# Editing a nanobody against a fungal heterokaryon incompatibility protein

The target is a heterokaryon incompatibility domain-containing protein from Pezizomycotina, possibly a single domain of it. The binder is a 125-residue nanobody. All structures and binding outcomes here are computed predictions, and none comes from an experiment.

Target sequence: MTTYTLSIVVYGEGDDPNNRSHWAIVFHGAGADRGNLLQVSLIDRDRLWYQFDRRDDIAILSQNSEGYFQVATLTASQRVQAISIISKEPPPRNGRDRCQDWTMNCLIALEAEDLVPPGTSEWINGLVGRSATGLAQAVGGRWIANSR

Starting nanobody: QVQLVESGGGSVQAGGSLRLSCAASGKIFSIFQMGWFRQAPGKEREGVAALDTLAGSTYYADSVKGRFTVSLDNAKNTVYLQMNSLKPEDTALYYCAAINEFIVLSLKASDYDYWGQGTQVTVSA

Predicted complex (target, then binder):
């Protein structure tokens, strides 16, 4: 039985409250260095309008990433279901929500379908807005740092 | 926090080629997009090419498609603009620019946070 990991990749240190880290969801196999990345990208910086952005077969760690942390393990069928839910989550368009808020909404939707462990949304909500350094400390052994 | 330095400009006859370089230094890991812009005398600055540093995706102005190629050398932290089949109307001061936000590929100058000083390209008939 093939299993997949759902992780959050963190881009940028995000130690400026006006310039938080960017988050993306990635699905990858155990021990894999590549995966399928699901995120939102700005289409209008002034209005904070986003669009859904999926990139397949991409390196989990890049020059831009600080690291990633593991959130859940899924079966192949659960991964298909999770990707469908994430792909349908409305991108931010209200002028205040950003990529981390969208990621939170994805995890809330996944938890409602029992695709992530109970309590995942509360846990990740406590991480929103933290710097990459603060995230690494808070998630402990789940953190995989970019050694670049 | 990010310094961009262009090089490789010069004079060339129509039909010729040039390769521009843009060396990035400073907090370069926070750069998610690189772009090339140009400004001819008496004209507004226009976007030429953009490159996504995460996946290497590219986007070009219609006026340069098929003639210009943007690329990134991560090891040297350098972005290149290969300009082939140059025309007199390509004559301009060429600028390298960078975005520190995760945004769709953009040729809009107002989206760019950091700018180089420019390198002159002159194409004679």
């Amino acid at each position: 039985m093939t299993t997949y990991t759902l992780s959050i990749v963190v881009y940028g240190e995000g130690d400026d409250p006006n310039n938080r880290s960017h988050w993306a969801i990635v699905f990858h196999g155990a021990g894999a260095d590549r995966g399928n990345l699901l995120q939102v990208s700005l289409i209008d910086r002034d209005r904070l309008w986003y669009q859904f952005d999926r990139r397949d077969d991409i390196a989990i760690l890049s020059q831009n990433s600080e690291g990633y942390f593991q959130v859940a393990t899924l079966t192949a069928s659960q991964r298909v279901q999770a990707i469908s839910i994430i792909s349908k989550e409305p991108p931010p368009r209200n002028g205040r929500d950003r990529c981390q808020d969208w990621t939170m909404n994805c995890l809330i939707a996944l938890e409602a379908e029992d695709l992530v462990p109970p309590g995942t949304s509360e846990w990740i909500n406590g991480l929103v807005g933290r710097s990459a350094t603060g995230l690494a400390q808070a998630v402990g052994g789940r953190w995989i740092a970019n050694s670049r | 926090q990010v310094q961009l330095v262009e090089s490789g400009g010069g004079s060339v006859q129509a039909g010729g080629s040039l390769r521009l370089s843009c060396a990035a230094s400073g907090k370069i890991f926070s750069i998610f997009q690189m772009g090339w812009f140009r400004q001819a005398p008496g004209k507004e600055r226009e976007g030429v090419a953009a490159l996504d540093t995460l996946a290497g995706s590219t986007y070009y102005a219609d006026s340069v498609k098929g003639r210009f190629t943007v690329s990134l050398d991560n090891a040297k932290n350098t972005v290149y603009l290969q300009m082939n089949s140059l025309k007199p109307e390509d004559t301009a001061l060429y600028y390298c620019a960078a975005i520190n936000e995760f945004i769709v590929l953009s040729l809009k100058a107002s989206d760019y946070d950091y700018w180089g000083q420019g390198t002159q390209v002159t194409v004679s008939a």

The site on the target spans strands carrying Y11, H22, Q39 to I43 and R55, and loops carrying D15, N19, R45, S62 to S65, R98 and R148. Numbering is sequential along each chain, with no antibody scheme. Each step edits the template, meaning the best nanobody so far.

## Step 1: F29D, E101P, I103L

In CDR1, F29 rests against target Q63 and R148. In CDR3, E101 and I103 lie against target L42 and R45. Predicted affinity falls sharply with these edits. No reliable pose emerges, so the cause cannot be traced.

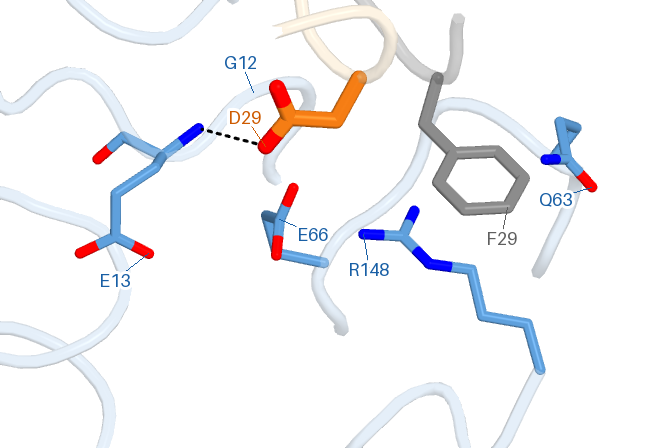
F29D near target Q63, E66 and R148, with the old side chain gray, the new one orange and target residues blue. The close-ups each come from a single predicted structure, whose polar contacts are dashed; the description keeps to bonds found in a majority of the models.

## Step 2: D111F

D111 in CDR3 touches target R45 and hydrogen-bonds to it through its backbone. The binder bearing D111F is predicted to underperform the template. The ring keeps those contacts and reaches target I43 and D44, but that probably cannot repay the loss of negative charge near an arginine.

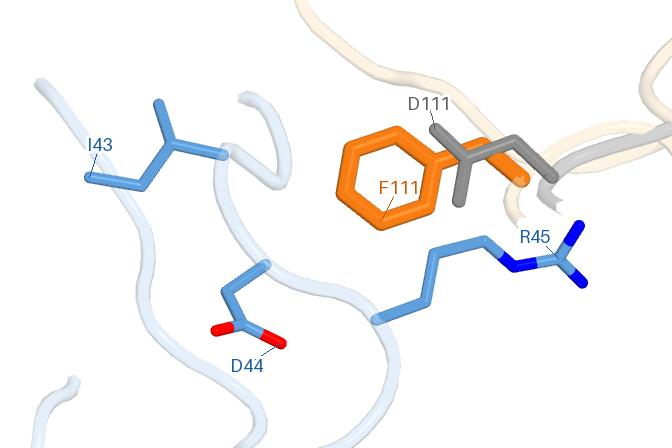
D111F with target I43, D44 and R45.

## Step 3: D52E

D52 in CDR2 forms a salt bridge with target R55. The edit tightens the modelled grip, and this variant becomes the template. The bridge persists, and glutamate's extra reach may give it a more comfortable geometry. Binder F102 also gains contact with target S41, while binder L54 leaves R55.

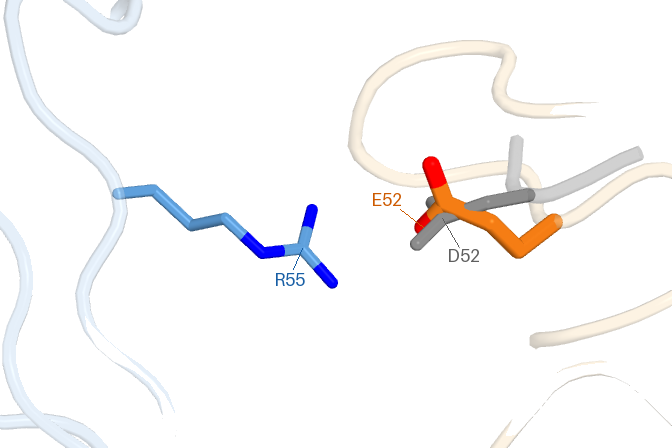
D52E with target R55.

## Step 4: F29Y, Y112E, D113Y

F29 lies on target Q63 and R148. In CDR3, Y112 grazes target R45 and D113 forms a salt bridge with it. Next to the template, this variant is predicted to bind far worse. Y29 keeps the old contacts, so suspicion falls on CDR3. Y113 loses the bridge, and although E112 forms another, it sits near the like charge of target D46.

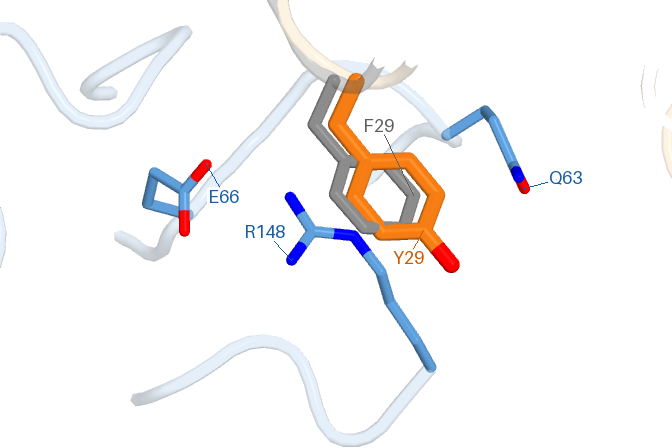
F29Y with target Q63, E66 and R148.

## Step 5: D111L

D111 meets target R45 through packing and a backbone hydrogen bond. Computed affinity drops with leucine here. Only the backbone bond remains, and binder E101 and I103 stop packing against R45, though E101 gains a salt bridge to it. As in step 2, a hydrophobic side chain seems a poor substitute for aspartate.

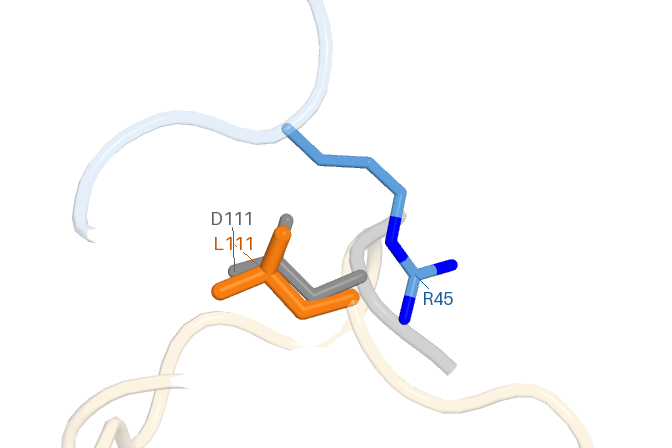
D111L with target R45.

## Step 6: S30L

S30 in CDR1 only brushes target G12 and E13. The S30L binder is predicted to perform like the template, which stays. Leucine merely skims target N64, suggesting that this position contributes little.

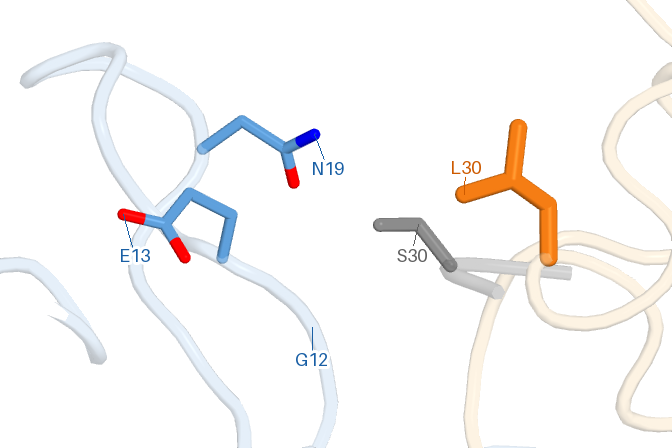
S30L near target G12, E13 and N19.

## Step 7: F29Y, L54D, I103M

F29 contacts target Q63 and R148, L54 in CDR2 leans on target Y11 and I58, and I103 touches target L42 and R45. Together the edits strengthen the predicted grip, and all enter the template. Y29 keeps its contacts and M103 retains L42. D54 hydrogen-bonds to target S62 and the backbone of Q63 and N64. Satisfying that polar loop plausibly helps, though no edit is tested alone.

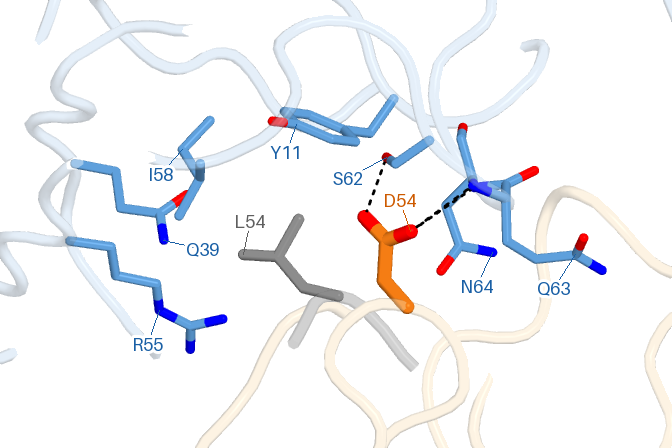
L54D with target Y11, I58, S62, Q63 and N64.

## Step 8: Y29F, D54Y, F102S

Y29 sits on target Q63 and R148, D54 bonds to the target's S62–N64 loop, and F102 in CDR3 covers target H22, Q39 and S41. This variant is expected to bind worse than the template. Y54 abandons the loop for target Y11 and Q39, and F29 lacks the backbone bond to N64. S102 bonds to H22 and the L42 backbone but covers less surface. Any of these losses could matter.

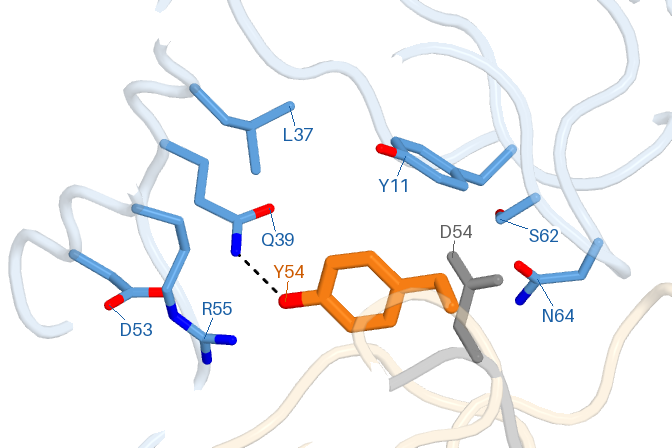
D54Y with target Y11, Q39, S62 and N64.

## Step 9: I28F, F102P, D111Y

I28 in CDR1 grazes target N64, F102 lies across target H22, Q39 and S41, and D111 bonds to target R45. Predicted affinity declines. F28 makes only glancing contact, P102 loses Q39, and Y111 adds a hydrogen bond to target D44. Giving up both the ring at 102 and the charge at 111 may outweigh that gain.

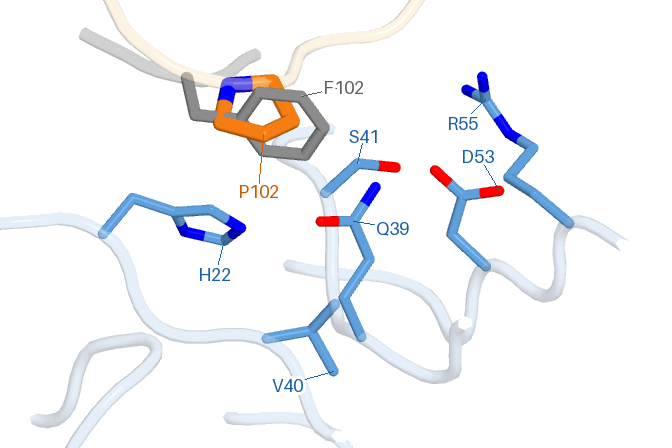
F102P with target H22, Q39 and S41.

## Step 10: F32L

F32 in CDR1 nestles against target Y11 and N64. The F32L binder trails the template in predicted binding. Leucine keeps N64 but loses Y11, suggesting that a broad aromatic ring is needed to span both.

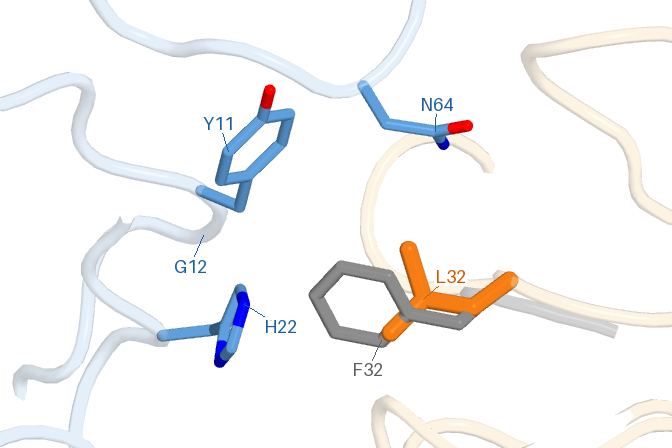
F32L with target Y11 and N64.

## Step 11: Y29D, M103W, V104W

Y29 rests on target Q63 and R148, and M103 on target L42. V104 in CDR3 touches target I43 and pairs backbone to backbone with L42. These edits greatly loosen the modelled grip, and the binder finds no dependable pose. Adjacent tryptophans may crowd the strand, but D29 also features in step 1, so the cause is unresolved.

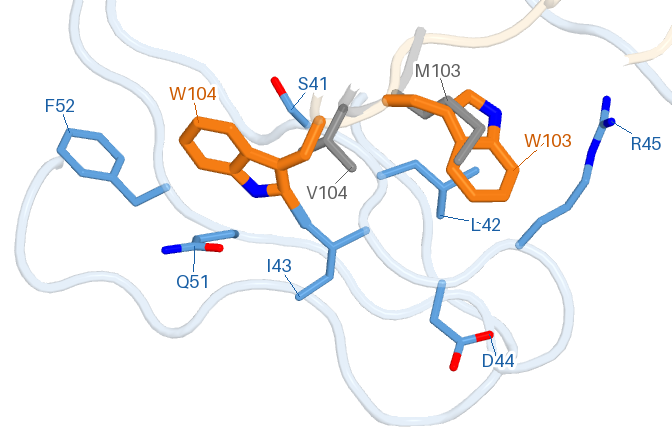
V104W and M103W near target S41, L42, I43 and Q51.

## Step 12: D54N, D111F, Y112L

D54 bonds to the target's S62–N64 loop, D111 bonds to target R45, and Y112 brushes that arginine. Compared with the template, the variant is predicted to bind worse. N54 keeps S62 but loses the bond to the Q63 backbone, and L112 has no lasting contact. D111F is unfavorable alone in step 2 and could account for the drop.

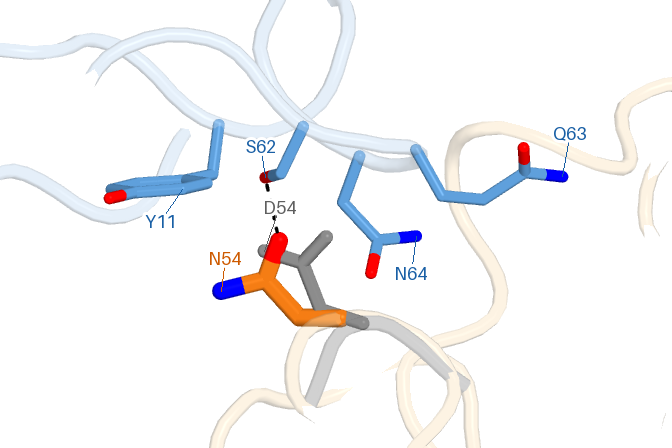
D54N with target S62, Q63 and N64.

## Step 13: T53V, D54E, N100K

In CDR2, T53 hydrogen-bonds to target N64 and D54 to the S62–N64 loop. N100 in CDR3 bonds to target N19 and R45. Predicted affinity improves, and all these edits pass into the template.

V53 packs against target Q63. E54 still bonds to S62 and the N64 backbone while also reaching target Y11. K100 gives up R45 but settles against N19. Binder F102 regains its backbone pairing with target L42 and touches R55. Closer packing is a plausible reason, though the credit cannot be divided.

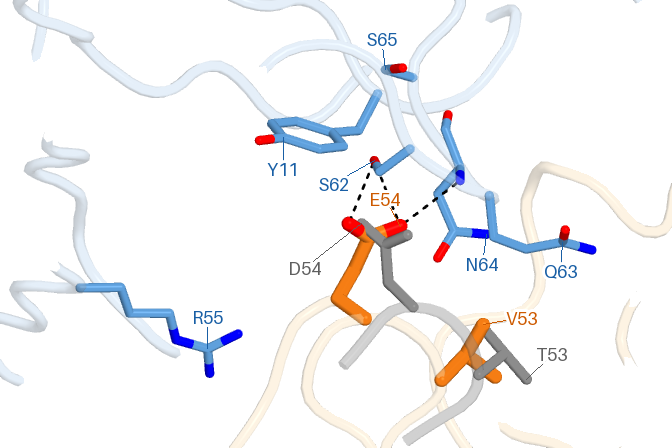
D54E and T53V with target Y11, S62, Q63 and N64.

## Step 14: K27R

K27 in CDR1 forms a salt bridge with target D15. The K27R binder matches the template in predicted binding, so lysine stays. Arginine makes the same bridge, suggesting that either positive side chain serves.

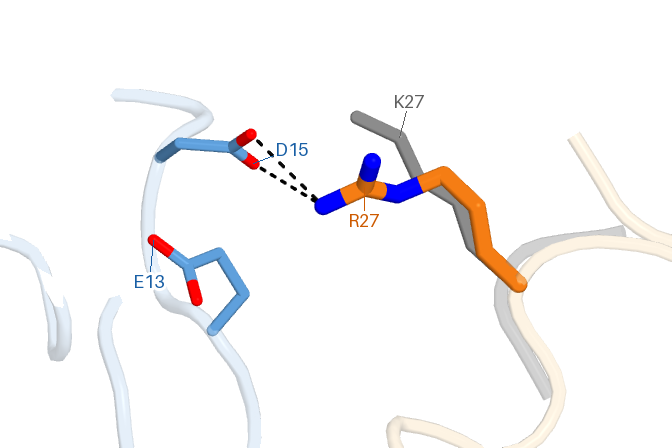
K27R with target E13 and D15.

## Step 15: F32H, M103Q, V104F

F32 lies on target Y11 and N64, M103 on target L42, and V104 along target S41 to I43. The edits leave the computed grip much weaker. H32 only skims its partners, echoing the lost packing in step 10, while Q103 keeps L42. F104 reaches target Q51 and D53 but loses a backbone bond to S41, so its bulk may shift the loop.

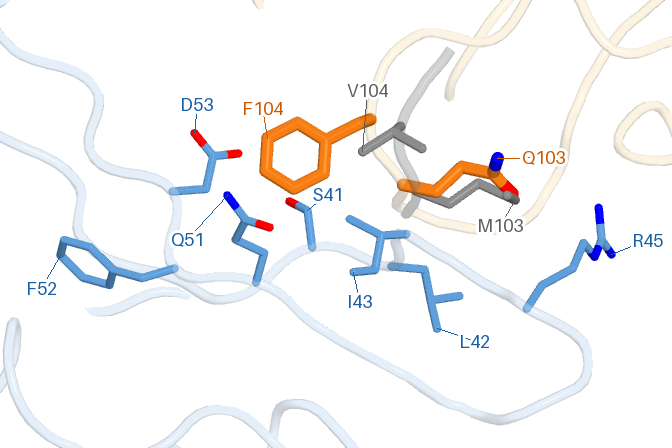
V104F and M103Q with target S41, L42, I43, Q51 and D53.

## Step 16: V53G

V53 sits against target Q63. Next to the template, the V53G variant is predicted to bind worse. Glycine makes no stable contact, framework residue N74 also leaves Q63, and binder E101 loses its salt bridge to target R98. Lost packing and a more flexible CDR2 are likely contributors.

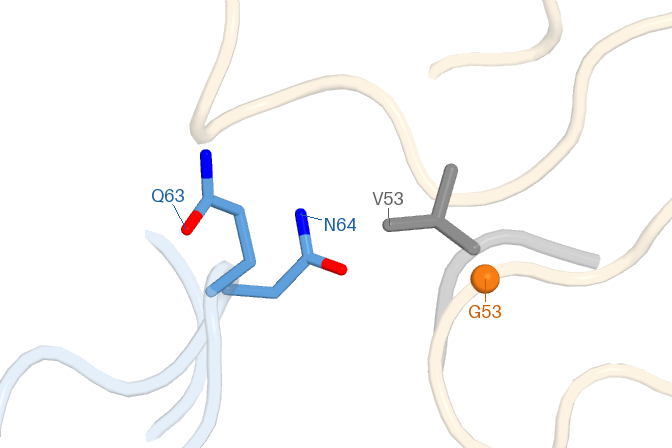
V53G with target Q63 and N64.

## Step 17: F102I

F102 spreads over target H22, Q39, V40, S41 and R55, and pairs with the L42 backbone. Predicted affinity drops steeply with isoleucine. It keeps H22, S41 and the pairing but loses the rest. Hydrophobicity alone appears insufficient without the ring's flat breadth.

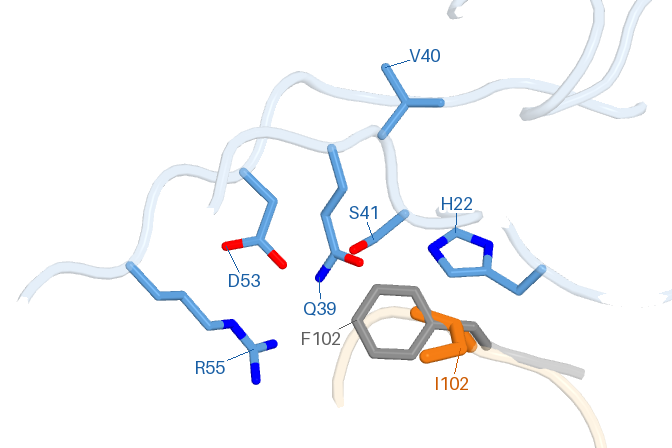
F102I with target H22, Q39, V40, S41 and R55.

## The resulting design

The best design comes from step 13 and differs from the start by F29Y, D52E, T53V, D54E (by way of L54D), N100K and I103M. It is predicted to bind far better than the starting nanobody, with a confidently modelled interface.

Final nanobody: QVQLVESGGGSVQAGGSLRLSCAASGKIYSIFQMGWFRQAPGKEREGVAALEVEAGSTYYADSVKGRFTVSLDNAKNTVYLQMNSLKPEDTALYYCAAIKEFMVLSLKASDYDYWGQGTQVTVSA

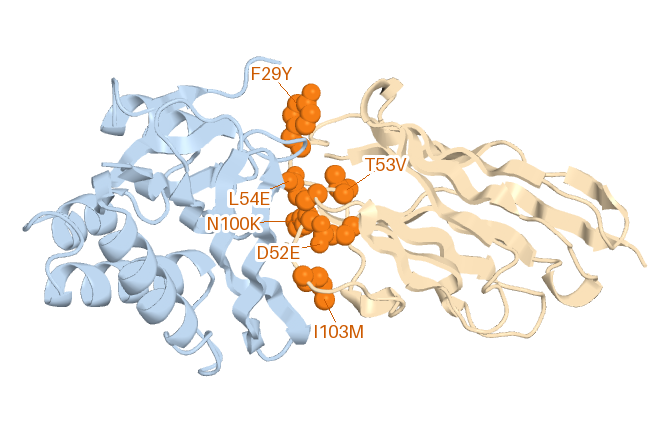
The whole final complex, with the target pale blue, the binder pale orange and side chains that differ from the start as orange spheres.

## What this target wants

The predictions favor a CDR3 that pairs its backbone with target L42 through binder positions 102 and 104, with phenylalanine at 102 covering the neighboring strands. Around the target's S62–N64 loop, they favor an aromatic residue at binder 29, phenylalanine at 32, valine over glycine at 53 and, less certainly, an acidic side chain at 54.

They also favor complementary charges: binder E52 facing target R55, D111 and D113 near target R45, E101 facing target R98, and lysine or arginine at 27 facing target D15.

The clearest things to avoid are aliphatic replacements for the rings at 32 and 102, and hydrophobic residues at 111. Aspartate at 29, bulky aromatics at 104 and removal of the charge at 113 also accompany large predicted losses, but only in combination with other edits.